# Reading the interface of a minibinder for a YkgJ family protein

The starting design is an 85-residue helical minibinder that rests two of its helices against a YkgJ family cysteine cluster protein from Ferruginibacter, or possibly one domain of it.

Target sequence: MQTVITDRNFIKIQAEHKLDENDNFRYYLRKIDSDLLDEKVHALTKKITPQIDCTKCGACCKQLMINVTNEENVRVAKQLNLSADTFKEKYLEESLQGKMIMNTIPCHFLNDNKCTIYKDRFTECRAFPHLHENDFKRRLFGTLIHYSMCPIIYNVIEALKEEIGFIN

Starting design: MSEKEEFKYRALHYELAPIAEELLSKGDEPLKEFLESLLRHPKVAEEVKEQIEEVLKEMGRDDKAFEKEFRKLRMLFYYYSGILQ

The predicted pose of the binder on its target:
């Protein structure tokens, strides 16, 4: 693992070519102990994430549906000098499952590939791509769906393939 | 469909994928009940409902066939969410 790949077009093209490979990889990982996988993924994530500047990427802000909690509604509204009700009316929508979400994609707070509320960004924006969390194996299908858009996921997955000796 | 209604439709399908994945880890019955409820849901895409029927057909009968059909279902959730465009 020598150089991270950050070119979004290259990653998208690779993901299209590697659909079958990644499905085979997901199946291969079922045999490996979950705690062991978490350890490897956590270590790779720690090494790779600092090499990627998310403020230059903007992929999450352009593509994700971002859940917003009641606490975050209040907190960010205050930072923008708005009431929570005004913030909700202007920026949030209730999903059909009753959760609050940002009411547009791309996100309203995206400007020039950069989040305009970065230091106060929503928890989901800070936690994505969740590679620092436990239970990597259980989330793997969804992780591989986002492989085509997130350089952190792309590089961690490719490094993991090499580390565990996966041969397609 | 208005832009607001389309956004809610895509958000619904995006929300369904992780729910189905979590329920699979809890055994067949919770997942089966969830999938059956989606067949009655007025906003779930018709193609998704058709694939749910294929998943339910294989559940409990052939693990390999079930996995194949469930993979297709998960891909359709993300397709109708707009993530796989």
């Amino acid at each position: 693992m020598q150089t991270v790949i950050t070119d979004r077009n290259f990653i998208k093209i690779q993901a299209e070519h590697k659909l079958d490979e990644n499905d085979n990889f997901r199946y291969y990982l079922r045999k490996i102990d979950s705690d062991l996988l978490d350890e490897k993924v956590h270590a790779l994530t720690k090494k790779i994430t600092p090499q990627i500047d998310c403020t230059k990427c903007g992929a999450c802000c352009k593509q994700l549906m971002i859940n917003v909690t009641n606490e975050e509604n209040v907190r960010v509204a205050k930072q923008l000098n708005l009431s929570a009700d005004t913030f909700k009316e202007k920026y949030l929508e209730e999903s059909l499952q009753g959760k609050m979400i940002m009411n547009t994609i791309p996100c309203h707070f995206l400007n020039d590939n950069k989040c305009t509320i970065y230091k106060d960004r929503f928890t989901e924006c800070r936690a994505f791509p969740h590679l620092h969390e436990n239970d990597f194996k259980r989330r793997l299908f969804g992780t591989l769906i986002h492989y085509s858009m997130c350089p952190i996921i792309y590089n961690v997955i490719e490094a993991l393939k090499e580390e565990i000796g996966f041969i397609n | 469909m208005s832009e607001k209604e389309e956004f809610k439709y895509r958000a619904l399908h995006y929300e369904l994928a992780p729910i189905a994945e979590e329920l699979l880890s809890k055994g067949d019955e919770p997942l089966k009940e969830f999938l059956e409820s989606l067949l009655r849901h007025p906003k779930v895409a018709e193609e998704v409902k058709e694939q749910i029927e294929e998943v339910l057909k294989e559940m409990g009968r052939d693990d390999k066939a079930f996995e194949k059909e469930f993979r297709k279902l998960r891909m359709l959730f993300y397709y109708y969410s707009g993530i796989l465009q």

Binder helix 1 lies across the target's strands and loops, near Met65, Glu93 and Ile101. Binder helix 4 meets a helical face, where the target's hydrophobic Phe141 and Ile145 sit near its charged Asp23, Arg26 and Arg30.

All structures and binding outcomes here are computationally predicted, not measured. Each round makes substitutions in the parent, the best design so far, and is compared with it.

## Round 1: R74E+Y78F

R74E+Y78F, both in helix 4, is disfavored by the calculation. Glu74 removes a positive charge near target Arg26 and Arg30, but forms no salt bridge and leaves a carboxylate against target Phe141, probably a poor match. Phe78 keeps target Ile145 but loses Phe141, and binder Arg71 loses its salt bridge to target Asp23. Either substitution could be responsible.

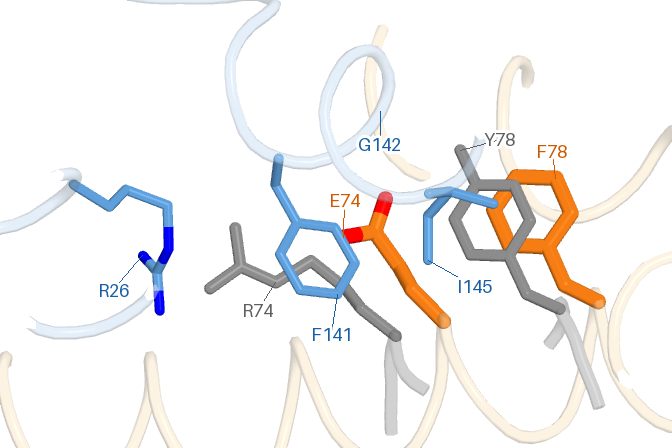
R74E and Y78F near target Arg26, Phe141 and Ile145, with old side chains gray, new ones orange and target residues blue. These views use one predicted model apiece and draw its polar contacts as dashes; the text goes by what most predictions agree on, which may be fewer bonds.

## Round 2: F7M+R74M

The calculation strongly favors F7M+R74M, which becomes the parent. In helix 1, Met7 keeps target Ile101, Asn103 and Ile105, trading Met102 and Thr104 for Met65. Met74 still lies against target Phe141 but brings no charge near the target's arginines, a plausible advantage. Binder Glu21 also gains hydrogen bonds to the target backbone at Leu140 and Phe141. This round alone cannot divide the credit.

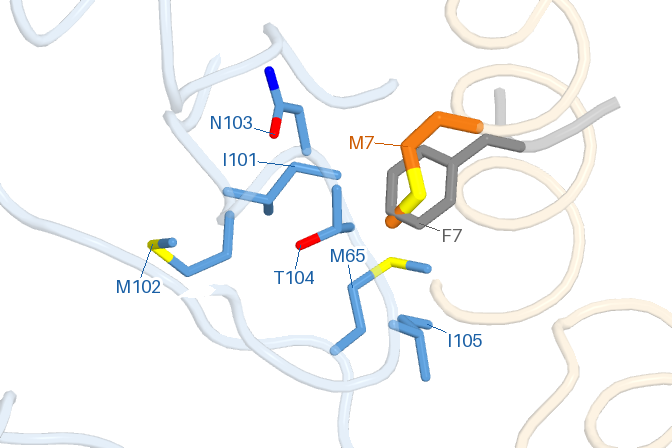
F7M beside target Met65 and the stretch from Ile101 to Ile105.

## Round 3: E67R+M75N

E67R+M75N is disfavored. In helix 4, Glu67 forms salt bridges with target Arg26 and Arg30; Arg67 gives up both and rests on target Tyr27. Met75 contacts target Leu19 and Ile145, whereas the shorter, polar Asn75 only grazes Ile145. Reversing a well-paired charge seems costly, though its effect is not isolated.

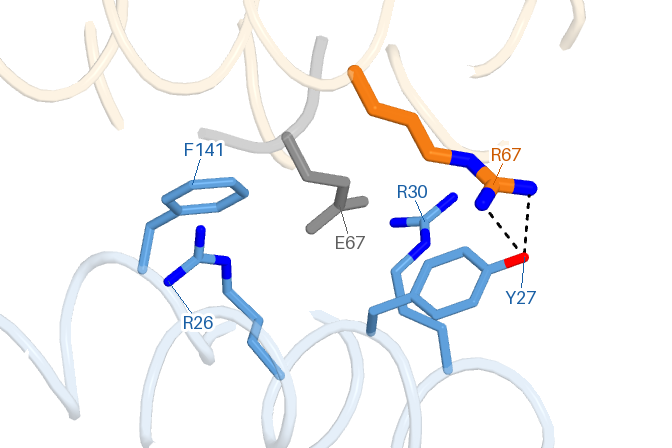
E67R with target Arg26, Tyr27, Arg30 and Phe141.

## Round 4: K68S+Y78H

K68S+Y78H leaves the prediction about level, so the parent stays. Lys68 only brushes target Asp20 and Asp23, leaving serine little to lose. His78 holds on to target Ile145 while releasing His146, suggesting that a smaller, more polar ring can serve here.

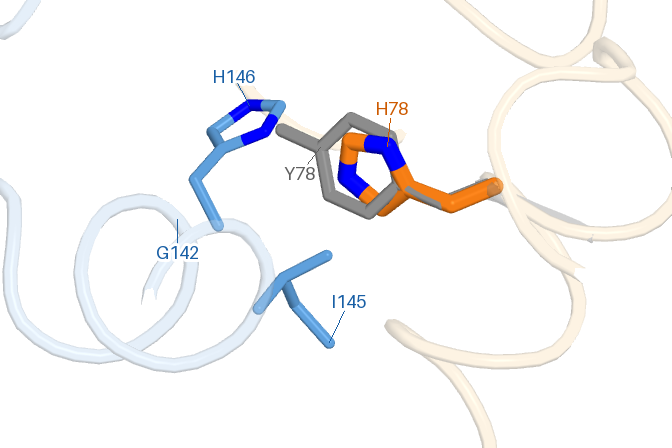
Y78H next to target Gly142, Ile145 and His146.

## Round 5: M7L+K68N

The calculation is essentially indifferent to M7L+K68N, and neither is kept. Leu7 retains target Ile101 and Asn103, exchanging Met65 and Ile105 for Glu93, so another hydrophobic side chain appears to fit. Asn68, like the lysine, makes only glancing contact.

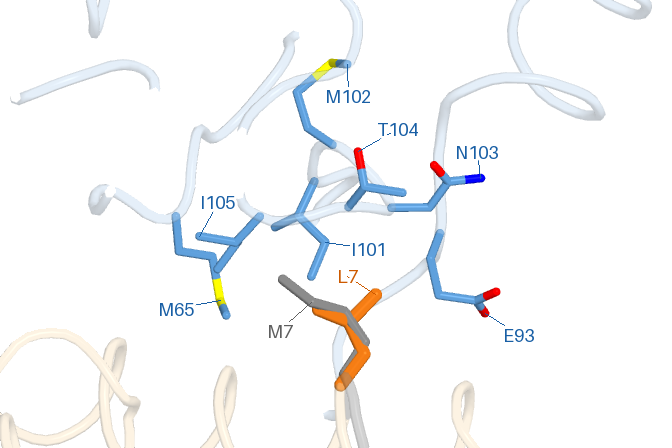
M7L among target Met65, Glu93, Ile101, Asn103 and Ile105.

## Round 6: E15R+E21Y

E15R+E21Y, both in helix 1, is strongly disfavored by the calculation. In the parent, Glu15 hydrogen-bonds to target Ser95, and Glu21 to the target backbone at Leu140, Phe141 and Gly142. The variant has no reliably predicted pose, so its contacts cannot be read. Carboxylates are good hydrogen-bond acceptors, and one or both may anchor this helix.

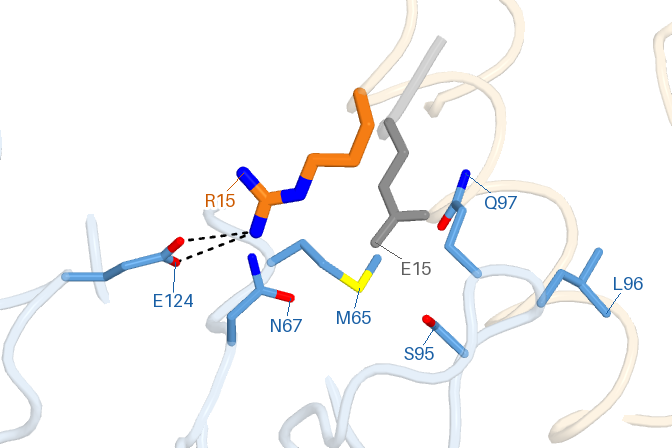
E15R in the region of target Ser95, Leu96 and Gln97.

## Round 7: A11I+P18L

A11I+P18L, also in helix 1, is favored, and both are carried forward. Ala11 reaches only target Met65; the larger Ile11 adds Glu93, Ser95 and Ile101, apparently filling spare room. Position 18 has no consistent target contact before or after, though replacing proline could steady the helix. Salt bridges also appear from binder Lys4 to target Glu93 and binder Arg71 to target Asp20. Either substitution may contribute.

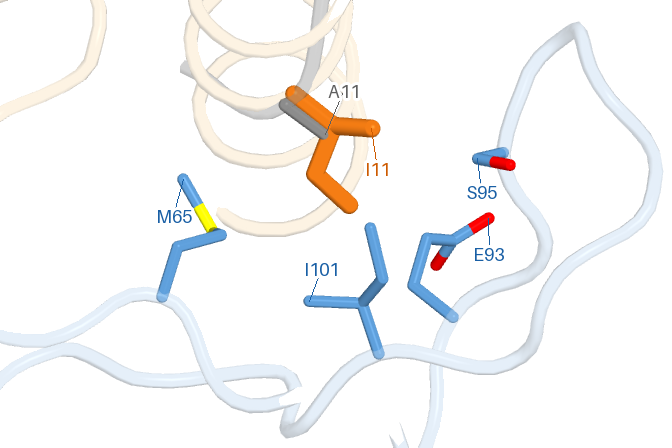
A11I surrounded by target Met65, Glu93, Ser95 and Ile101.

## Round 8: M74K+L84F

The calculation strongly disfavors M74K+L84F. Lys74 still meets target Phe141 but restores a positive charge there. Near the binder's C terminus, Phe84 leans on target Ile145, which Leu84 only skims. Binder Glu21 loses its hydrogen bond to the backbone of target Leu140. Together with the arginine and glutamate variants, this suggests position 74 prefers no charge, although Phe84 may share the blame.

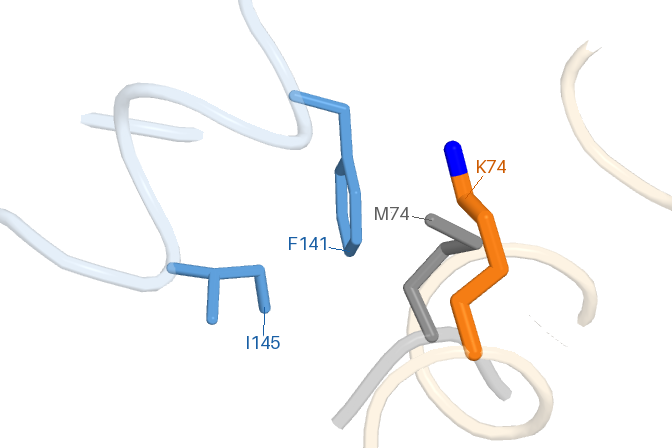
M74K near target Phe141 and Ile145.

## Round 9: M7W+M75D

M7W+M75D is neither favored nor disfavored, and the parent stands. Trp7 adds target Thr104 and Ile105 and a hydrogen bond to the Asn103 backbone. Asp75 loses target Leu19 and scarcely reaches Ile145. A gain may offset a loss, or both positions may be tolerant, which would point to E67R as the trouble in round 3.

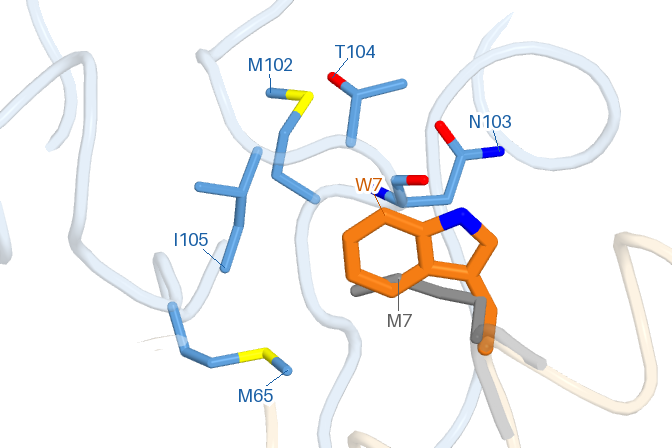
M7W alongside target Met65, Asn103, Thr104 and Ile105.

## Round 10: K8R+R71D

K8R+R71D is heavily disfavored by the calculation. Arg8 gains a salt bridge to target Glu93 as binder Lys4 loses its own. In helix 4, Arg71 bridges target Asp20 and Asp23 and lies against Leu19, Arg26 and Phe141. Asp71 pairs with target Arg26 and Arg30 instead, abandoning both aspartates and Leu19. New salt bridges need not make up for old ones, and this reversal is the likelier cause.

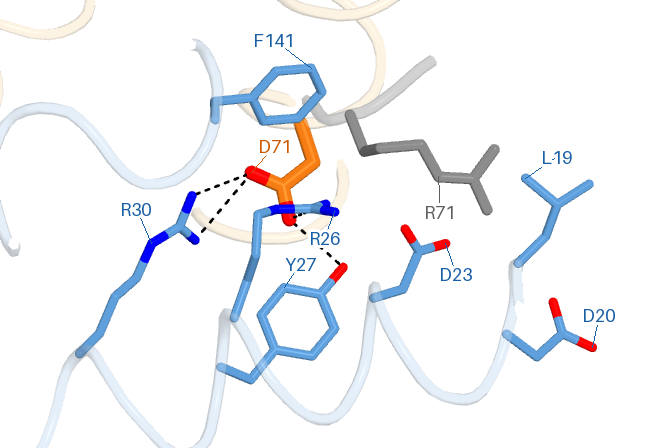
R71D amid target Leu19, Asp20, Asp23, Arg26, Arg30 and Phe141.

## Round 11: M7F+E22D

With M7F+E22D the prediction hardly moves, and neither is adopted. Asp22 preserves the glutamate's salt bridge to target Arg138. Phe7 touches more of the target, including Met102, Thr104 and Ile105, without evident benefit. Since the original phenylalanine does about as well here, R74M probably drove the gain in round 2.

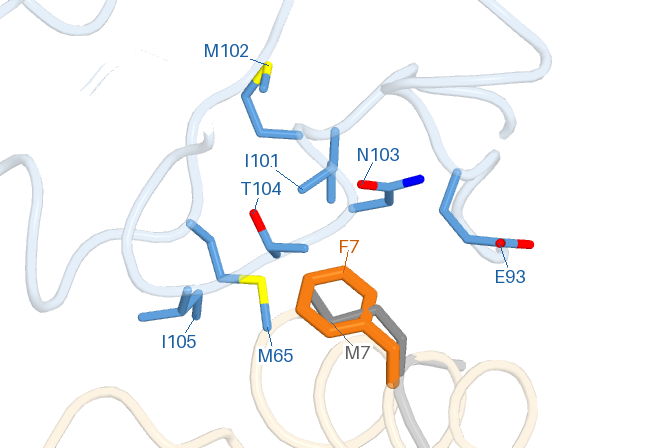
M7F against target Met65, Glu93 and Met102 through Ile105.

## Round 12: R71L+I83V

The calculation disfavors R71L+I83V. Leu71 keeps target Phe141 but cannot pair with Asp20 or Asp23. In the binder's tail, Val83 retains a backbone hydrogen bond to target Gln63 while its packing shifts from Gln63 and Met65 to His146. Both replacements of Arg71 lose the aspartates, suggesting that its charge and reach outweigh any repulsion from target Arg26.

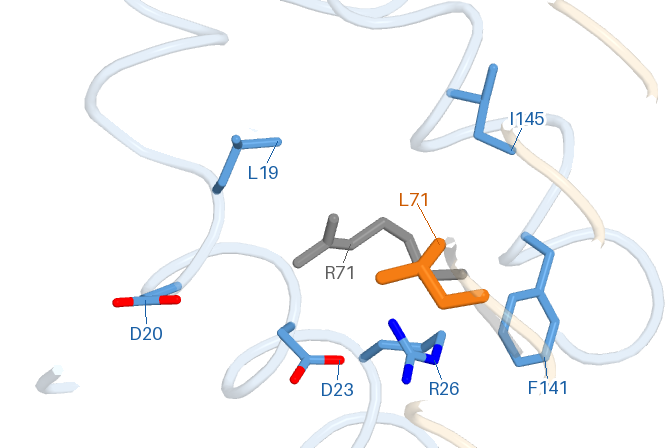
R71L with target Asp20, Asp23, Arg26 and Phe141.

## Round 13: R10E+K68E

R10E+K68E is disfavored by the calculation. In this parent Lys68 forms a salt bridge with target Asp20, and Arg10 lightly touches target Met65 and Ile105. Neither glutamate finds a lasting partner, and binder Met7 loses target Met65 and Asn103. Neutral residues at 68 were tolerated in an earlier parent, so repulsion from the target's aspartates, or the change at 10, may matter more than the lost bridge.

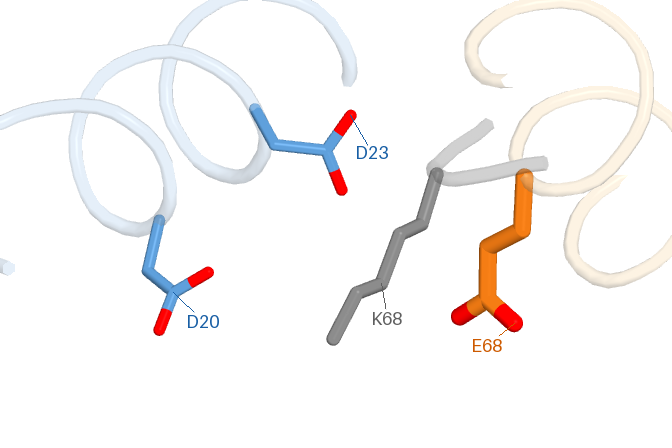
K68E near target Asp20 and Asp23.

## Round 14: F70E+L84V

The calculation comes out against F70E+L84V. In helix 4, Glu70 gains a salt bridge to target Arg26 and a hydrogen bond to Tyr27, but surrenders the phenylalanine's contact with Phe141. Binder Leu24 also leaves target Phe141, while Val84 settles against target Ile145. Aromatic packing may be worth more than the new polar contacts, though Val84 could also be the cause.

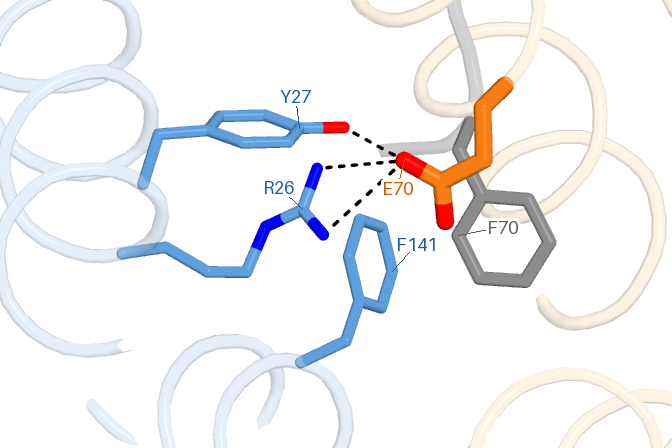
F70E beside target Arg26, Tyr27 and Phe141.

## Round 15: Y9M+I19K

Y9M+I19K makes no appreciable difference to the calculation and is not kept. Both sit in helix 1: position 9 has no regular target contact with either residue, and Lys19 drops only a faint touch on target Gln97. Binder Glu15 loses hydrogen bonds to the backbone of target Leu96 and Gln97 at no apparent cost.

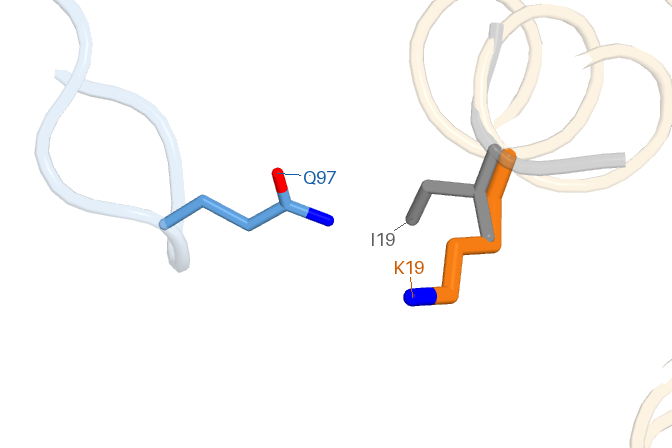
I19K near target Gln97.

## The resulting design

The best design comes from round 7 and carries F7M+A11I+P18L+R74M. It is strongly favored over the start, with a confidently predicted interface.

Its sequence: MSEKEEMKYRILHYELALIAEELLSKGDEPLKEFLESLLRHPKVAEEVKEQIEEVLKEMGRDDKAFEKEFRKLMMLFYYYSGILQ

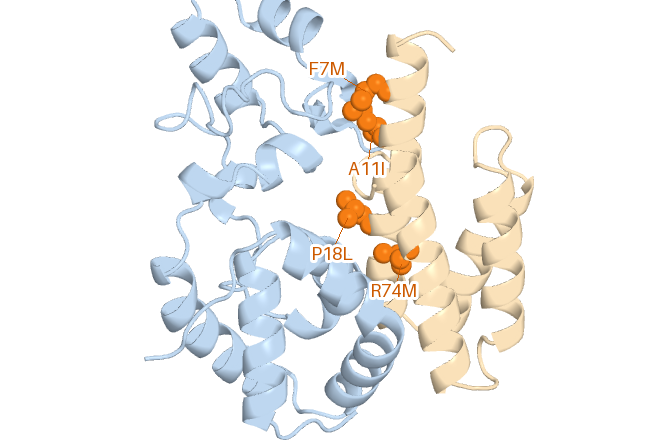
The whole final complex, with the target pale blue, the binder pale orange and side chains that differ from the start as orange spheres.

## What this target wants

The predictions favor hydrophobic cover for target Phe141, supplied by binder Leu24, Phe70 and Met74. Along the target's strands, they favor Ile11 against Met65 and Ile101, tested only together with Leu18. Binder position 7 accepts methionine, leucine, phenylalanine or tryptophan, while 9, 19 and 78 appear to allow some variation.

Among polar residues, they favor binder Glu67 facing target Arg26 and Arg30, and binder Arg71 reaching target Asp20 and Asp23. Binder Glu15 and Glu21 are worth keeping as hydrogen-bond acceptors, and either acidic residue at 22 pairs with target Arg138.

They discourage charge at binder positions 70 and 74, reversed charges at 67, 68 and 71, and replacing Glu15 and Glu21 together. Both variants that replace binder Leu84 also fare worse. Because substitutions were made in pairs, each single-position preference remains an inference.